User: A phenylalanine just ahead of the double-glycine tail stands out in this site on a bacterial MoaD/ThiS family protein. How does an antibody Fv engage it?
Target sequence: MALKIEVEFSPVFQTAFQSSSVLIELDEDEGTVKGLLRRLSSESEGKITSLLFEEGSDSVLPGLMVMVNNRMFTGPALNEQVVHLRDEDRVSLLYFVSGG
Starting Fv: VH: QVQLQESGPGLVKPSQTLSLTCTVSGYINDLLAYWNWIRQHPGKGLEWIGYIDYDGDTSYNPSLKSRVTISRDTSKNQFSLKLSSVTAADTAVYYCAREQGYLYYWGQGTLVTVSS VL: DVVMTQSPLSLPVTLGQPASISCRSSQSLVNEYGLYYLEWFQQRPGQSPRLLIYGGPFRESGVPDRFSGSGSGTDFTLKISRVEAEDVGVYYCYQDYTSPFTFGQGTKLEIK

Here is the predicted structure of the unmutated complex.
Amino acid sequence: MALKIEVEFSPVFQTAFQSSSVLIELDEDEGTVKGLLRRLSSESEGKITSLLFEEGSDSVLPGLMVMVNNRMFTGPALNEQVVHLRDEDRVSLLYFVSGG
Amino acid sequence: QVQLQESGPGLVKPSQTLSLTCTVSGYINDLLAYWNWIRQHPGKGLEWIGYIDYDGDTSYNPSLKSRVTISRDTSKNQFSLKLSSVTAADTAVYYCAREQGYLYYWGQGTLVTVSS
Amino acid sequence: DVVMTQSPLSLPVTLGQPASISCRSSQSLVNEYGLYYLEWFQQRPGQSPRLLIYGGPFRESGVPDRFSGSGSGTDFTLKISRVEAEDVGVYYCYQDYTSPFTFGQGTKLEIK
Repeated sequence: MALKIEVEFSPVFQTAFQSSSVLIELDEDEGTVKGLLRRLSSESEGKITSLLFEEGSDSVLPGLMVMVNNRMFTGPALNEQVVHLRDEDRVSLLYFVSGG
Repeated sequence: QVQLQESGPGLVKPSQTLSLTCTVSGYINDLLAYWNWIRQHPGKGLEWIGYIDYDGDTSYNPSLKSRVTISRDTSKNQFSLKLSSVTAADTAVYYCAREQGYLYYWGQGTLVTVSS
Repeated sequence: DVVMTQSPLSLPVTLGQPASISCRSSQSLVNEYGLYYLEWFQQRPGQSPRLLIYGGPFRESGVPDRFSGSGSGTDFTLKISRVEAEDVGVYYCYQDYTSPFTFGQGTKLEIK
């Protein structure tokens, strides 16, 4: 069963997707936050990979913040635990940038 | 992984320009990176001097603004601090720090003494 | 300029006892997503500052879970549930919401 995930982007990601949001359909075996991040990297043709992951690694960058519905997950948290997604989840990709 | 090292003269005479370089080693993802200078006066707290960002834009502490220049040389993986017209009040340990999200990476610091 | 005020400035603590450091900002440090632009740094004697807590309550990788951050609006707290000898040093709060970015005065933690 495919999961329909609505993804909202902070400005740093919007140029790669030419939109403030996108609807992503994940297969169940991709149904984690990291799975979503890897799919978004692929759909950007690699353009945002360096905003999401350490080079050559499955480690999420520490400045990345991912909000799933109303719950915030940091890069380190996503590296320490698997966060599962559910159909119709809303995900926001944020990057912590000094100066608000 | 990413490592920063300050270099430059440890002694500067009053009225001269303090000049420091931070050399960055390891893999560098420049996107959304901010390259900071921060100083600490002897026995006192930390003071943010300024940064240069990934687009080359700068921001400086207003208390130092007229005397500060921060620049980057991306071909050498370096960024630099120049502080003009120094006085004894500028004696401090100077740190370079790389921000990508947060200030995760700090140099070891270099003491600069301003003395005749 | 956002003024960051720490209390106490000197904190003698018996080994194994809790410690609490307060930081107050002169303006709100929270954004629209509920993230605080408030970090805590530890500076051990003779060392560079080390990031402990970021974005309000979030602990940096490798920082022991006896360290925790909390707060709301303009009042923030760093807590150490059980002080160990390695915790000696100066602790700084730092805001990076509004330029110029500013540190608190520092709190010197000592074992008594």

Advisor: The starting design meets that residue, the target's F96, with heavy Y102, light Y37 and light D96. Every structure and binding change here is computed by a model, not measured. Numbering is sequential along each chain, and residues not marked heavy or light belong to the target.

User: Light Y37 lies against F96 and G100, while light D96 touches F96 and hydrogen-bonds to S98 and G99. Is the mutant with light Y37->R and D96->N predicted to improve on the start?

Advisor: No, it is a step backward. The arginine keeps the tyrosine's partners and bonds to the V97 backbone, but the asparagine retains only the backbone bond to G99. Either substitution could be responsible.

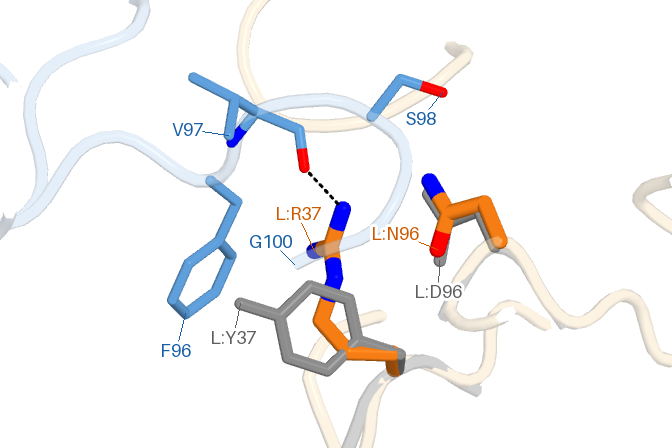
Light Y37->R and D96->N near F96, V97, S98 and G100, with old side chains gray, new ones orange and target residues blue. Only one of the repeated predictions is pictured each time, with dashes for its possible hydrogen bonds; the description keeps to bonds found in a majority of the models.

User: Heavy G101, in CDR-H3, grazes G63, Y95 and F96. Does G101->E reduce affinity?

Advisor: Yes, predicted affinity falls sharply, and no reliable pose emerges. A carboxylate may be costly to bury among these uncharged residues.

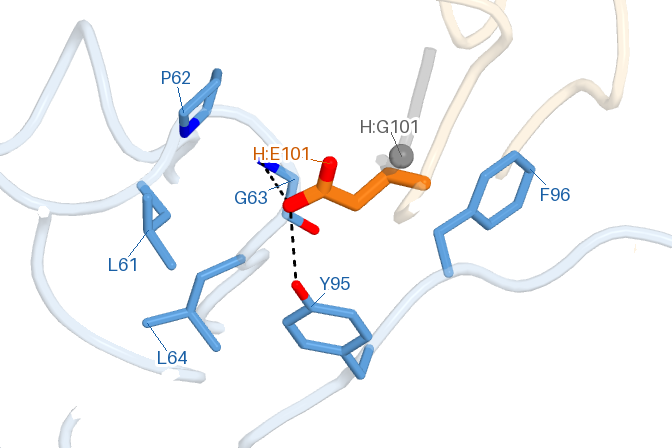
Heavy G101->E beside L61, P62, G63, Y95 and F96.

User: Heavy Y27 has no lasting contact, light F58 rests on M72 and T74, and light D96 holds the tail. Do heavy Y27->L, light F58->Y and light D96->K bring stronger binding?

Advisor: No, modelled binding weakens, and the pose is uncertain. Lysine may be too long for the spot beside S98, but its effect is not isolated.

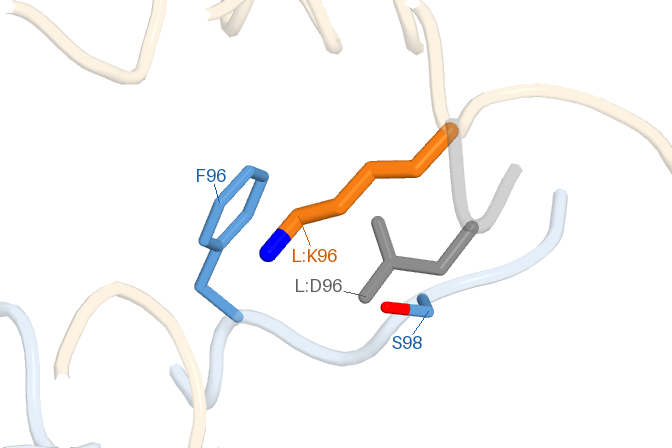
Light D96->K with F96 and S98.

User: Would light D96->N alone, at that contact with F96, S98 and G99, be a gain or a loss?

Advisor: Neither, by prediction, so the start remains the running best. Asparagine keeps the bonds to S98 and G99, suggesting that the charge is dispensable. That points to light Y37->R as the likelier problem in the earlier pair.

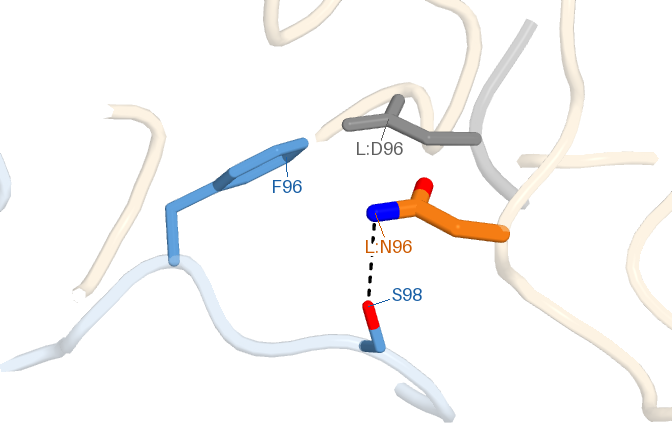
Light D96->N with F96 and S98.

User: Heavy Q100 only brushes G63 and Y95. Is Q100->E a predicted improvement?

Advisor: No, a step backward. Glutamate brushes the same residues plus L61, and light E39 now meets F96. The shape barely changes, so an unpartnered negative charge is the likely cost.

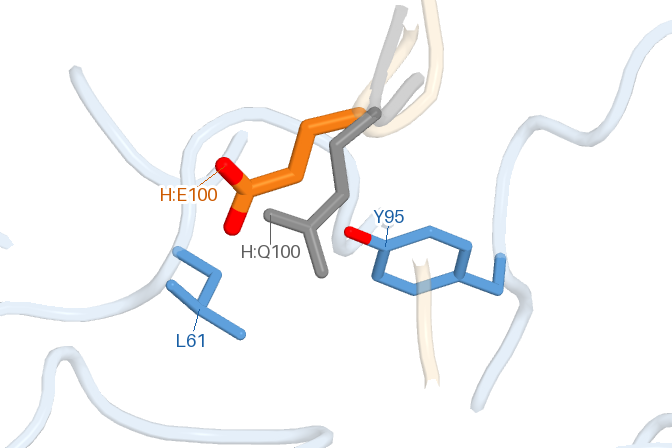
Heavy Q100->E near L61 and Y95.

User: Does light Y37->E, replacing the ring against F96 and G100, reduce affinity?

Advisor: Yes, computed affinity drops steeply, with no trustworthy pose. Taken with the arginine mutant, this suggests that an aromatic face suits F96 better than a flexible charged chain.

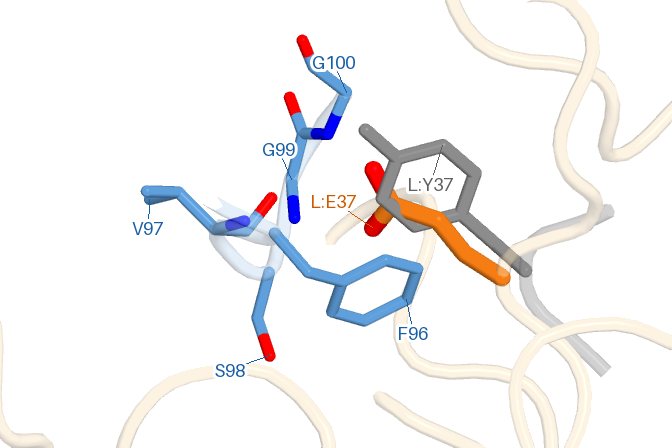
Light Y37->E laid onto the earlier pose, beside the stretch from F96 to G100.

User: Heavy Y34 contacts V97, light F58 covers M72 and T74, and light F101 meets S98 and G99. Do heavy Y34->G, light F58->D and light F101->Y strengthen binding?

Advisor: No, predicted binding is far weaker, and the model cannot place the Fv with confidence. Stripping rings from both chains plausibly removes too much nonpolar surface, though no single substitution can be blamed.

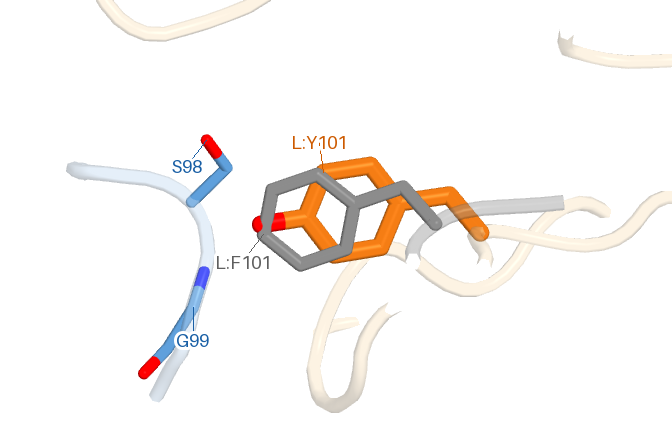
Light F101->Y with S98 and G99.

User: Heavy L103, in CDR-H3, makes no consistent contact. Would L103->H be a gain or a loss?

Advisor: A large predicted gain, and this mutant becomes the running best. Histidine settles against P62, probably because a flat ring fits well on proline. Heavy Y34 and light Y37 gain bonds to the backbone of S98 and V97 respectively, and heavy E99 reaches F96, although light Y54 loses its bond to T74. Better seating of the tail may contribute.

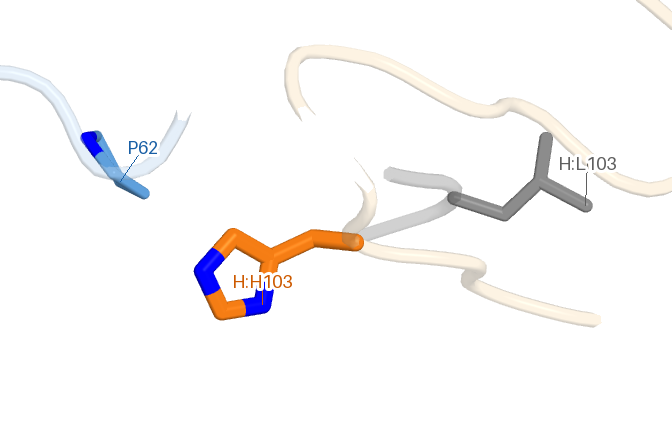
Heavy L103->H beside P62.

User: Heavy Y102 now lies on M65 and F96, and light F101 on S98 and G99. Are heavy Y102->D and light F101->L predicted to improve on the running best?

Advisor: No, they set it back. Aspartate keeps F96 but loses M65, and leucine scarcely reaches G99. Both are smaller than the rings they replace, so thinner packing is a plausible cause.

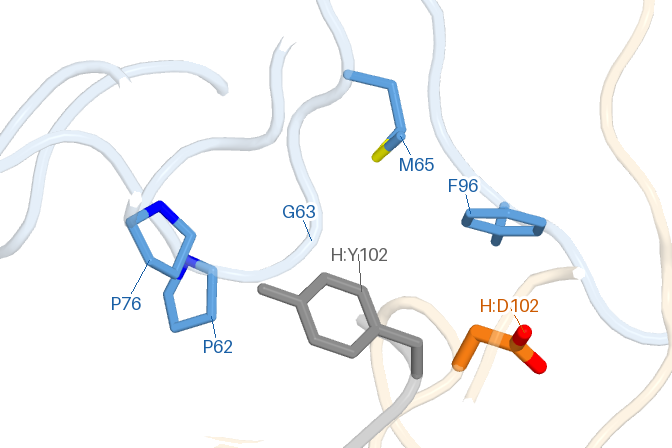
Heavy Y102->D near P62, G63, M65 and F96.

User: Heavy L32 touches Y95, heavy H103 touches P62, and light D96 meets F96 and G99. Do heavy L32->W, heavy H103->N and light D96->S reduce affinity?

Advisor: Yes, expected affinity decreases. Tryptophan shifts to V97, asparagine hardly touches P62, and serine keeps only the backbone bond to G99. Losing the ring on P62 may matter, but the effects are entangled.

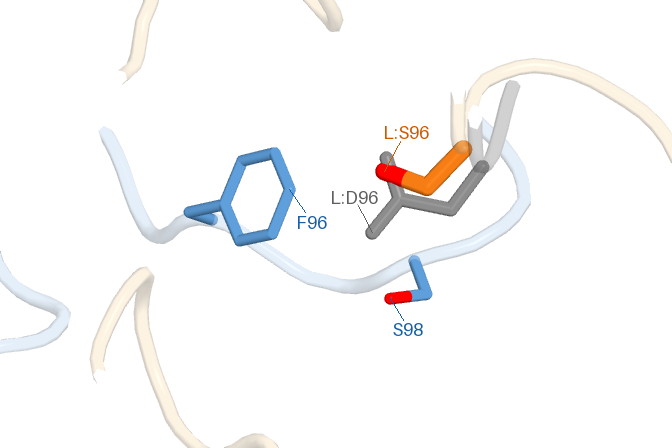
Light D96->S with F96 and S98.

User: Heavy Y34 and E99 both bond to S98 and touch V97 and F96 respectively, while light F58 spans M65, M72 and T74. Do heavy Y34->G, heavy E99->S and light F58->L bring stronger binding?

Advisor: No, modelled binding weakens greatly. Glycine loses contact, serine just grazes S98, and leucine only skims M65 and T74. Light D96 regains its S98 bond, apparently too little to offset the shortened side chains.

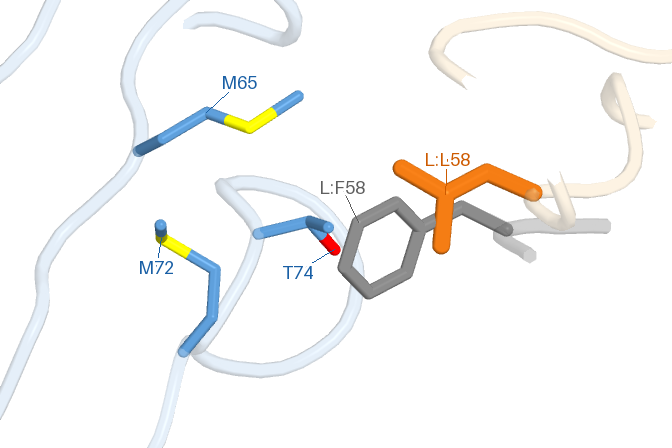
Light F58->L near M65, M72 and T74.

User: Heavy W35 has no stable contact with the target. Would W35->D be a gain or a loss?

Advisor: A large predicted loss. Aspartate makes no contact either, while heavy E99 leaves F96 and light Y33 leaves S10 and P11. This tryptophan normally faces the domain's core, so a charge there may unsettle the loops.

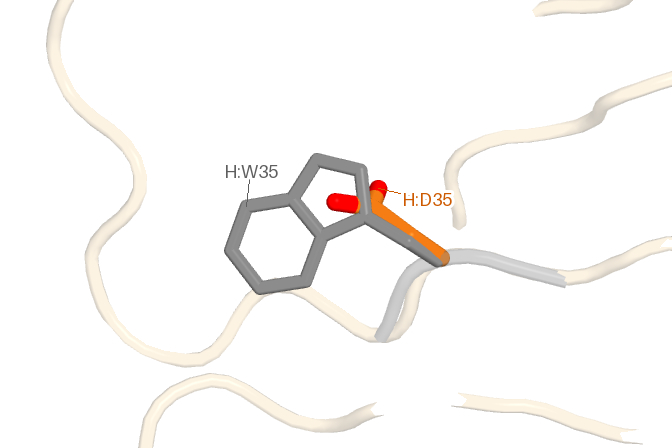
Heavy W35->D, with the old binder laid onto the new pose and no target residue close enough to draw.

User: Heavy E99 touches F96 and bonds to S98, light N31 grazes G100, and light Y97 rests on it. Are heavy E99->D, light N31->P and light Y97->D a predicted improvement?

Advisor: No, a long step backward, without a dependable pose. A shorter reach to S98, a stiffened CDR-L1 or the missing ring at G100 could each contribute.

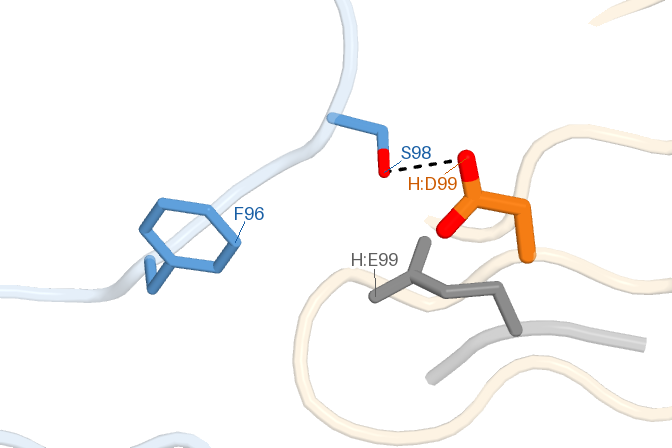
Heavy E99->D with F96 and S98.

User: Heavy I28 makes no regular contact, and light G34 just brushes M72. Do heavy I28->T and light G34->R reduce affinity?

Advisor: No, predicted affinity increases, and both join heavy H103 in the running best. Arginine lies along M67 and hydrogen-bonds to N70, a good use of its long stem and polar tip. Threonine still makes no lasting contact, so arginine is the likelier contributor, though it is not tested alone.

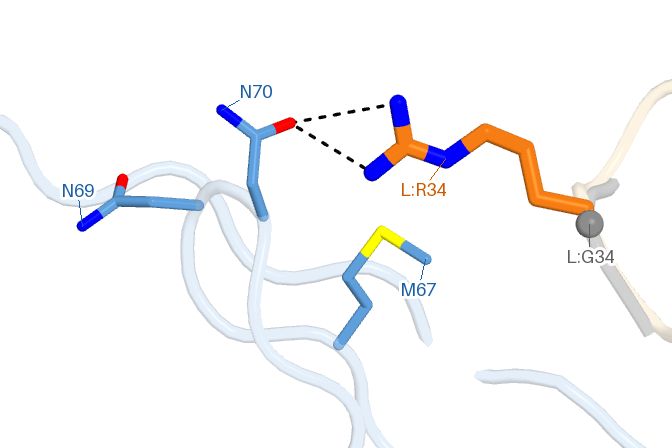
Light G34->R near M67, N69 and N70.

User: Heavy G101 skims P62, G63, Y95 and F96, heavy Y102 lies on M65 and F96, and light E60 has no consistent contact. Do heavy G101->H, heavy Y102->R and light E60->Y bring stronger binding?

Advisor: Yes, stronger binding is predicted, and all three are kept. Histidine touches L61 and hydrogen-bonds to Y95 and the backbones of S50 and G63. Arginine runs along P62, G63 and F96 and bonds to S98, while tyrosine covers P62. Heavy H103 also gains a bond to E54. The credit cannot be divided, but histidine's fit suggests that glutamate's trouble at heavy position 101 is charge more than bulk.

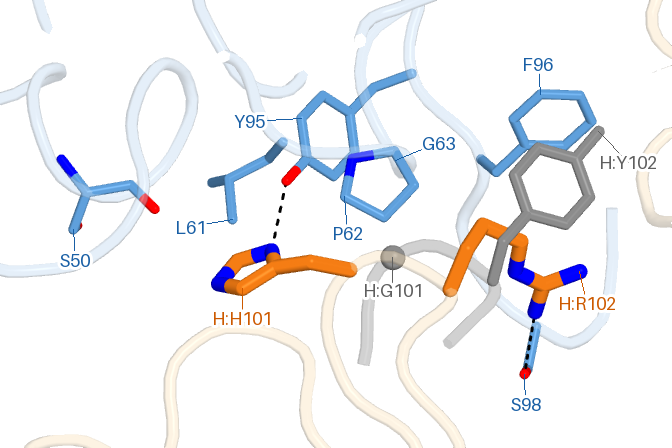
Heavy G101->H and Y102->R among S50, L61, P62, G63, Y95, F96 and S98, with the old binder laid onto the new pose.

User: Which design is best overall?

Advisor: That last mutant, predicted to bind far better than the start, with a confidently modelled interface. It carries heavy I28->T, G101->H, Y102->R and L103->H, plus light G34->R and E60->Y.
Final Fv: VH: QVQLQESGPGLVKPSQTLSLTCTVSGYTNDLLAYWNWIRQHPGKGLEWIGYIDYDGDTSYNPSLKSRVTISRDTSKNQFSLKLSSVTAADTAVYYCAREQHRHYYWGQGTLVTVSS VL: DVVMTQSPLSLPVTLGQPASISCRSSQSLVNEYRLYYLEWFQQRPGQSPRLLIYGGPFRYSGVPDRFSGSGSGTDFTLKISRVEAEDVGVYYCYQDYTSPFTFGQGTKLEIK

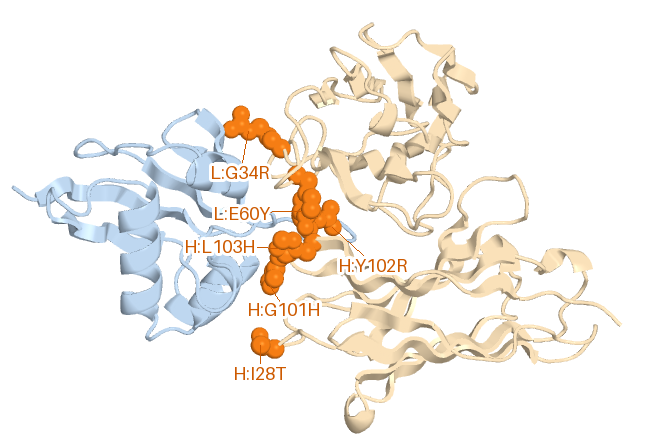
The final complex, with the target pale blue, the binder pale orange and the substituted side chains as orange spheres.

User: What does this target want from a binder?

Advisor: The predictions favor enclosing the tail from F96 to G100 with aromatic rings at heavy Y34 and light Y37, Y97 and F101. S98 takes hydrogen bonds from heavy E99 and light D96, where asparagine serves about equally. Light L35 and F58 supply nonpolar cover for M65.

Around P62, they favor rings and hydrogen-bond donors, most clearly heavy H103, with heavy H101, heavy R102 and light Y60 supported as a group. Light R34 is less certain, since its contacts do not persist in the final model.

They disfavor new acidic side chains at heavy positions 100 and 101 or light position 37, shrinking the rings around the tail, and putting a charge in place of heavy W35, even though it lies away from the target.